Design review of a nanobody against a DUF6795 domain-containing protein

The starting design was a 113-residue nanobody (VHH) that sat across strands and neighbouring loops of its target, a DUF6795 domain-containing protein from Pirellulaceae. Every structure here, and every gain, loss or tie, was computed rather than measured.

Target sequence: MSNYARSMTFLWLLVPLSLAFTGCGGNDSGLYQVKGRLTHQGEPIAGMMIFFVPENTGEHPESYATTDDEGHFEMKVVSTPGVAPGKHTVYVQDPAAVQGGKTSTAKSYLAVLKKYGSEKKSTFTITVEEDMPDLELKLD

Starting design: DVQLQASGGGSVQAGGSLRLSCVASQNILIFAMTGWYRQVPGSQRERVALILGEFINYAGSVEGRFTISRDNAKNSIYLQMNNLKPEDSAVYYCRAQLLTVYWGQGTQVTVSS

Computed backbone of the complex, before any changes:
């Protein structure tokens, strides 16, 4: 094999790997299940929208969910459950604040919003490398 | 394959307004998480506005001045930028995501004092 052929083979191998990573964004096999419960100092937080922002937002989608009345959630992209692999910044938002609904006045709800209420404010990160079917997302 | 085409940049004096547009080549924006990002040379690209279904969020620095909207019939998202400041000068990009992430080309916004 000539040096040119080895260079072409190297680029070809990178192309399949790049396509596989890009294809994982469009291929369901590229996401890990993340389900759990959102808490603040042991108290479940209901009706809060959670965002997982990947370190590489250029190629990986953000995942999101809204907690139920017991603080449970399952992260998803549109209707597909899951979170892209890698490190994510976790932040939260009050969905009612945008739509003019009822904002909770619970002390724990407001405390979580204050500390984790934007990507720039939040210092909370999580690395996703496998399914997490019972995650306790502790935003203290 | 989806392509995003951003437009509407230009030069304006401080206090002025501009409206950015982003048109998708396919009808995906009703379900996508979409947003506007901006980048000043030497800095990381930062999110300015996000729309996901009925949920809308803004960066603190633009809240009250910028408005994101979506027109599903025209397969487009917009950024209305009012009361522009020199620090809003940047290249603006639209982004849309489903399982795949799509970026538009940048459009330059320059605000002079």
């Amino acid at each position: 094999m000539s040096n040119y052929a080895r260079s072409m083979t190297f680029l070809w191998l990178l192309v399949p790997l790049s396509l596989a990573f890009t294809g994982c964004g469009g291929n369901d096999s590229g996401l890990y299940q993340v389900k759990g419960r959102l808490t603040h100092q042991g108290e479940p937080i209901a009706g809060m929208m959670i965002f997982f922002v990947p370190e590489n937002t250029g190629e990986h989608p953000e995942s999101y969910a809204t907690t139920d009345d017991e603080g449970h959630f399952e992260m998803k992209v549109v209707s597909t459950p899951g979170v892209a692999p890698g490190k994510h910044t976790v932040y939260v938002q009050d969905p009612a604040a945008v739509q003019g609904g009822k904002t909770s006045t619970a002390k724990s709800y407001l405390a979580v919003l204050k500390k984790y209420g934007s990507e720039k404010k939040s210092t909370f990160t999580i690395t996703v490398e496998e399914d997490m079917p019972d995650l306790e997302l502790k935003l203290d | 394959d989806v392509q995003l085409q951003a437009s509407g940049g230009g030069s304006v004096q401080a206090g002025g307004s501009l409206r950015l547009s982003c048109v998708a080549s396919q009808n995906i924006l009703i379900f996508a998480m979409t947003g506007w990002y901006r980048q000043v040379p030497g800095s990381q690209r930062e999110r300015v506005a996000l729309i996901l279904g009925e949920f809308i969020n803004y960066a603190g620095s633009v809240e009250g001045r910028f408005t994101i909207s979506r027109d599903n019939a025209k397969n487009s998202i917009y950024l209305q930028m009012n009361n522009l400041k020199p620090e809003d000068s940047a290249v603006y990009y639209c982004r849309a995501q489903l399982l795949t992430v799509y970026w538009g080309q940048g459009t330059q916004v320059t605000v002079s004092s």

Numbering is sequential along each chain and follows no antibody scheme. Binder CDR2 covered the strands: L50 lay against target F51, L52 met target Y64, N57 hydrogen-bonded to target Q93, and F55 rested among target M49, F51, Q93, P95 and V98. In CDR1, binder M33 contacted target F51, E62 and Y64. CDR3 followed the target loop from T57 to E62, with binder L99 reaching target V77 and T80. From the binder's framework, E46 and R47 formed salt bridges with target K120 and E62, respectively.

Each mutant was made from the baseline, the best design so far, and compared with it. Changes always refer to the binder and were carried forward only where stated.

1. What L50F+L99W did was reduce predicted binding. Binder F50 lay against target F51 as the leucine had, but W99 gave up the packing on target V77 and T80 and only grazed P61 and V77. Binder R47 gained a salt bridge with target E119. The indole may have been too bulky for the leucine's site, although the two changes were not separated.

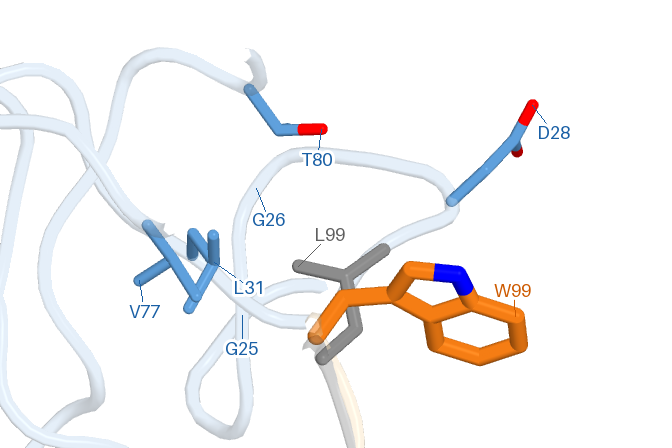
L99W is shown with the old side chain in gray, the new one in orange and target residues, including L31, V77 and T80, in blue. The close-ups each come from a single predicted structure, whose polar contacts are dashed; the text goes by what most predictions agree on, which may be fewer bonds.

2. The F55Y+L99Y form of the binder was predicted to grip the target far less tightly. Binder Y55 added a hydrogen bond to target Q93 but lost target P95. Binder Y99 hydrogen-bonded to target T80 but left V77, and binder V101 came off target H60. The new polar bonds apparently did not repay the lost packing, but neither tyrosine could be blamed individually.

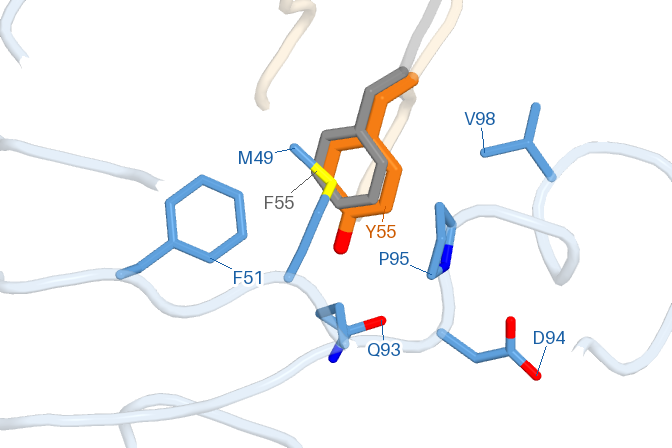
F55Y is shown with target M49, F51, Q93, P95 and V98.

3. For L99F, the modelled interface was worse than the baseline's. The phenylalanine kept target T80 but lost V77, while binder R95 gained a salt bridge with target E62. All three aromatics tried here had lost close packing on target V77, suggesting that branched leucine fitted this loop better than a flat ring.

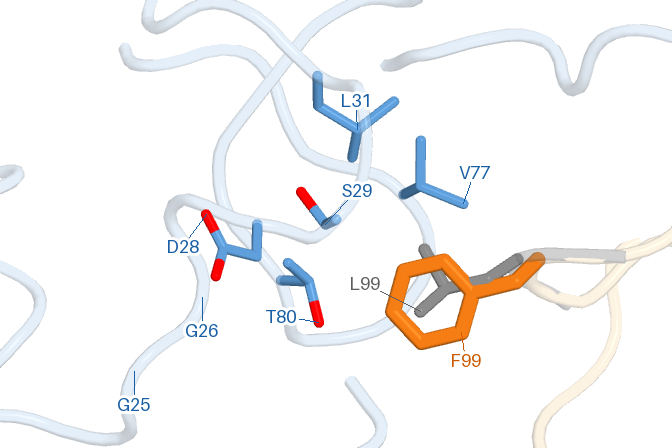
L99F is shown with target S29, L31, V77 and T80.

4. The effect of F55V was to weaken predicted binding. Valine reached only target M49 and Q99, abandoning F51, Q93, P95 and V98, and binder N57 lost its hydrogen bond to target Q93. The short side chain probably could not span the strands and adjacent helix as the ring had.

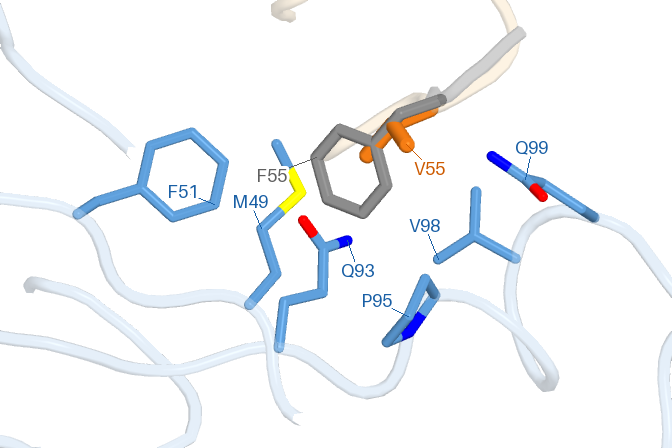
F55V is shown with target M49, F51, P95, V98 and Q99.

5. With F55T+N57Y, the binder was expected to hold the target much less tightly. Binder T55 merely brushed target M49, V98 and Q99, while binder Y57 leaned on target Q93 without the former hydrogen bond. Removing the ring at binder position 55 was a plausible cause, given the valine result, but the tyrosine may have contributed.

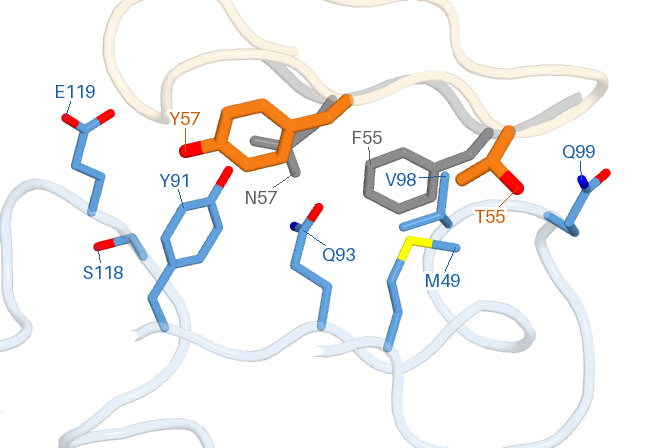
F55T+N57Y is shown with target M49, Y91, Q93, V98 and Q99.

6. For T100D, the computed interface was about as good as the baseline's. Neither threonine nor aspartate made a lasting contact with the target, so the added negative charge in CDR3 presumably had little to act on. The baseline kept its threonine.

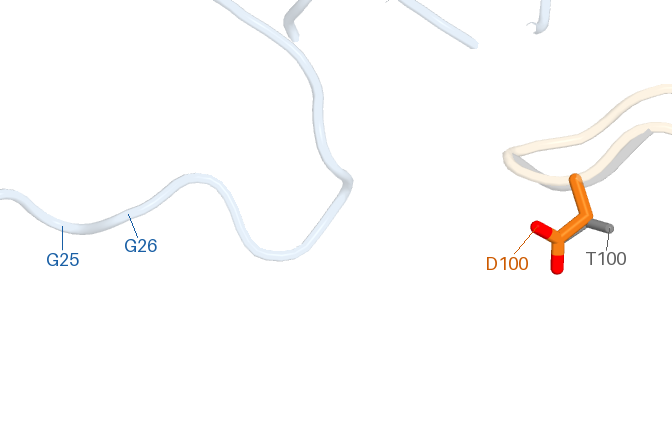
T100D is shown with target G25 and G26.

7. What F55R did was cut predicted binding sharply. The complex could not be modelled reliably, leaving no new contacts to examine. A flexible, charged side chain was probably a poor substitute for a ring on the largely nonpolar patch of target M49, F51, P95 and V98.

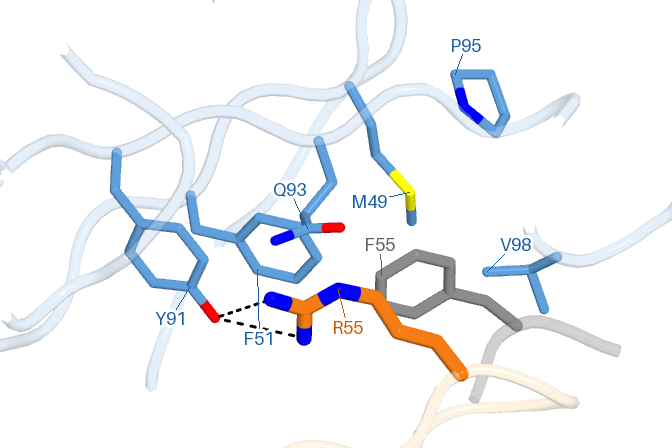
F55R is shown with target M49, F51, Q93, P95 and V98.

8. The N57H+V101Y form had a far weaker predicted grip, and its placement on the target was uncertain. In the baseline, binder N57 had bonded to target Q93, and binder V101 had fitted against target E59, H60 and P61. Tyrosine might have crowded that loop, but its effect could not be told apart from the histidine's.

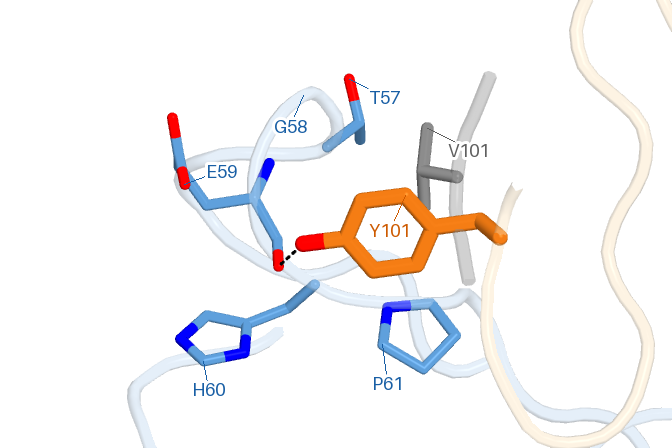
V101Y is shown with the target loop from T57 to P61.

9. L98M+T100S gave a poorer modelled interface than the baseline. Binder M98 skimmed target P61, V77 and V78 just as the leucine had, and binder position 100 still had no stable partner. Elsewhere, binder M33 lost target F51, while binder F55 gained target Q99 and binder R95 formed a salt bridge with target E62. These mixed shifts did not clearly explain the decline.

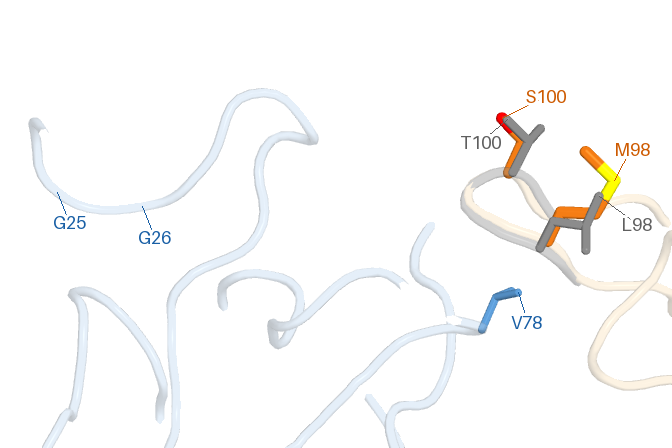
L98M+T100S is shown with target G25, G26 and V78.

10. The effect of R95H was a large drop in predicted binding. This CDR3 arginine had hydrogen-bonded to the backbone of target T57 and H60. Histidine is shorter and mostly uncharged, so it probably could not reproduce those bonds, though there was no dependable model of the mutant complex to confirm this.

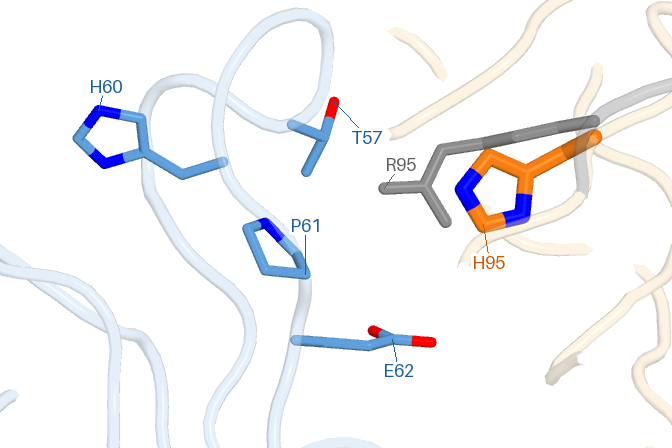
R95H is shown with target T57, H60, P61 and E62.

11. The L52H binder was predicted to grip much less tightly. Histidine stayed against target Y64 and even added a hydrogen bond to it, but binder L50 lost its packing on target F51. That loss, along with the cost of stripping water from a polar ring, may have outweighed the new bond.

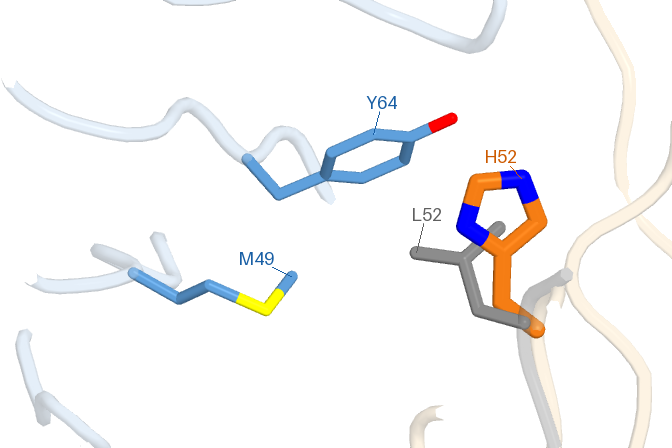
L52H is shown with target M49 and Y64.

12. For F31I+L50F, the modelled interface was better than the baseline's, and both changes were carried forward. Binder I31 in CDR1 touched target V78 only lightly, as the phenylalanine had, while binder F50 put an aromatic ring against target F51. Binder R47 lost its hydrogen bond to target Y91 and gained a salt bridge with target E119, but that bridge had also appeared in mutants 1, 4 and 11, which all fared worse. Ring-to-ring packing was a plausible benefit, though neither change was tested alone.

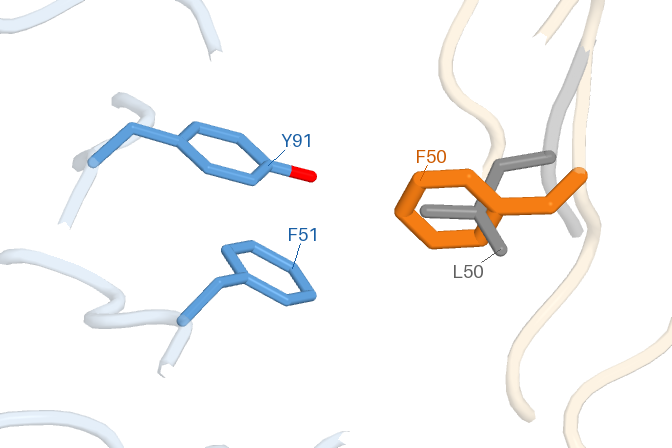
L50F is shown with target F51 and Y91.

13. What G53E+N57E did was boost predicted binding, making this mutant the new baseline. Where binder N57 had bonded to target Q93, binder E57 lay against target Y91 and hydrogen-bonded to it. Binder R47 also regained its bond to that tyrosine. A carboxylate is a good acceptor for a tyrosine hydroxyl, which may explain the gain. Binder position 53 made no lasting contact before or after, but replacing its glycine could have helped by stiffening CDR2.

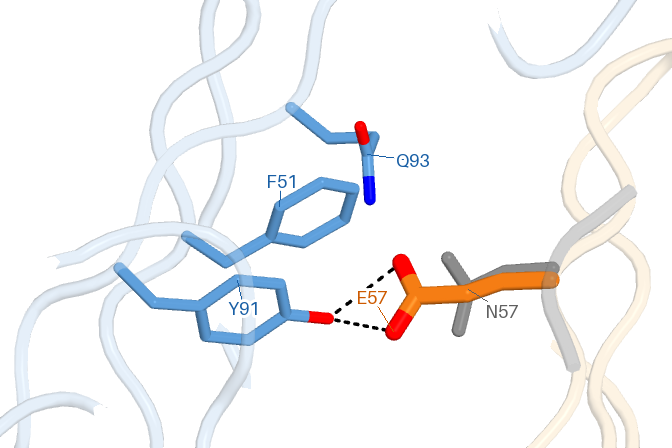
N57E is shown with target F51, Y91 and Q93.

14. The E54D+E57G form was expected to hold the target less tightly. Binder D54 made a backbone hydrogen bond to target Q99, which the glutamate had only grazed. However, binder G57 lost both the bond and the packing with target Y91, and binder V101 lost target E59. Removing the side chain that engaged the tyrosine seemed the likelier cause, although it was not isolated.

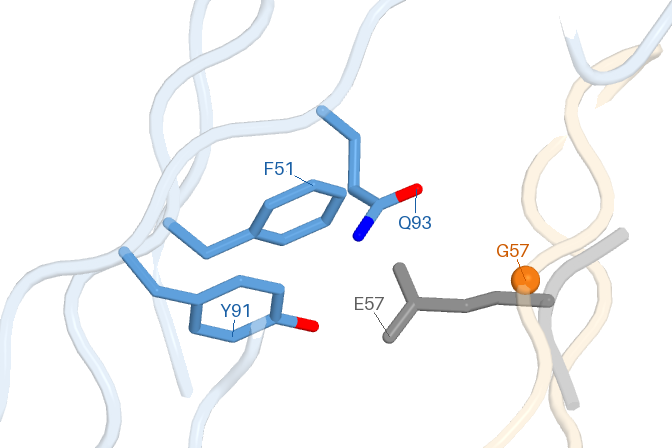
E57G is shown with target F51, Y91 and Q93.

15. For F55Y, the computed interface was better than the baseline's, and the change was kept. Tyrosine no longer packed against target Q93 but retained M49, F51, P95 and V98, and binder E54 gained a backbone hydrogen bond to target Q99. Preserving the nonpolar contacts while adding a nearby bond probably helped. In mutant 2 the same change had come with L99Y and preceded the other CDR2 changes, and either difference could explain the contrast.

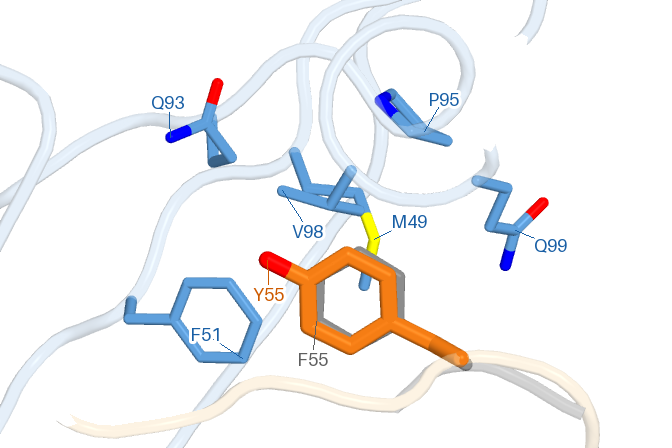
F55Y is shown with target M49, F51, P95, V98 and Q99.

16. The effect of Y55R was to lower predicted binding greatly. Arginine kept target M49 and V98 and hydrogen-bonded to target Q93 and the backbone of D94 and P95, but it no longer packed against target F51 or P95. Binder E54 lost its bond to target Q99, and binder I31 and E57 lost packing on target V78 and Y91, respectively. Extra hydrogen bonds seemed unable to replace an aromatic face here.

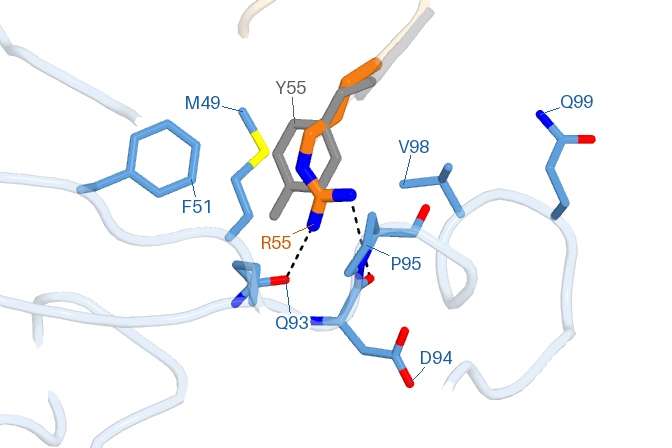
Y55R is shown with target M49, F51, Q93, D94, P95 and V98.

17. With Y55N+L99Y, the binder was predicted to grip far less tightly, and no trustworthy arrangement of the complex emerged. Asparagine removed the ring that had covered target M49, F51, P95 and V98, while tyrosine replaced a leucine that had met target S29, V77 and T80. Earlier mutants cast suspicion on both changes, but their shares remained unknown.

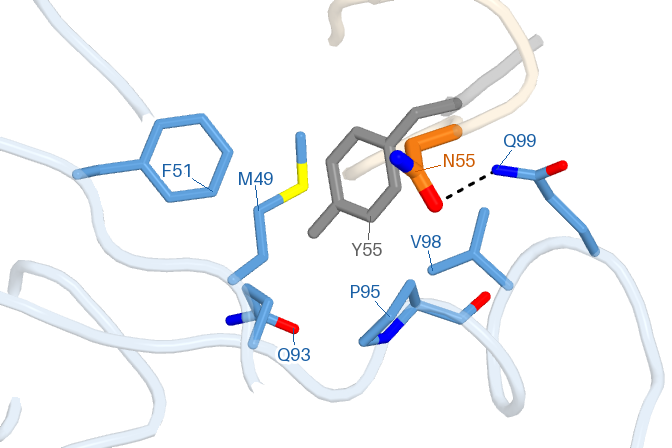
Y55N is shown with target M49, F51, P95 and V98.

The best design overall was mutant 15, carrying F31I+L50F+G53E+F55Y+N57E. Its interface was modelled with confidence, and its predicted binding was far better than the starting design's.

Final design: DVQLQASGGGSVQAGGSLRLSCVASQNILIIAMTGWYRQVPGSQRERVAFILEEYIEYAGSVEGRFTISRDNAKNSIYLQMNNLKPEDSAVYYCRAQLLTVYWGQGTQVTVSS

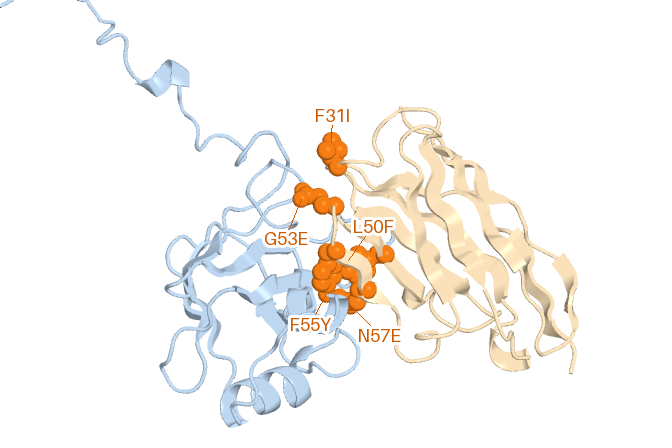
The whole final complex is shown with the target in pale blue, the binder in pale orange and the side chains that differ from the start as orange spheres.

On the target's strands and adjacent helix, the predictions favored an aromatic ring at binder position 55, covering target M49, F51, P95 and V98. Tyrosine did best in the final CDR2 setting, and every mutant with a small or charged residue there lost ground. They also favored leucine over histidine at binder position 52, against target Y64. Binder F50 against target F51 and binder E57 against target Y91 looked worth keeping, although each improved the design only as part of a pair, with I31 and E53 respectively.

Along the target's loops, the predictions favored the long hydrogen-bond donor of binder R95 for the backbone of target T57 and H60, and aliphatic binder L99 for target V77 and T80. Compact binder V101 had weaker support, and binder position 100 tolerated aspartate. Binder M33, Y37, E46, R47, Q97 and W103 also made contacts in the final model but were never varied. The things to avoid, on these predictions, were aromatics at binder position 99, histidine in place of binder R95, and new hydrogen bonds bought at the expense of packing on target F51 or V77.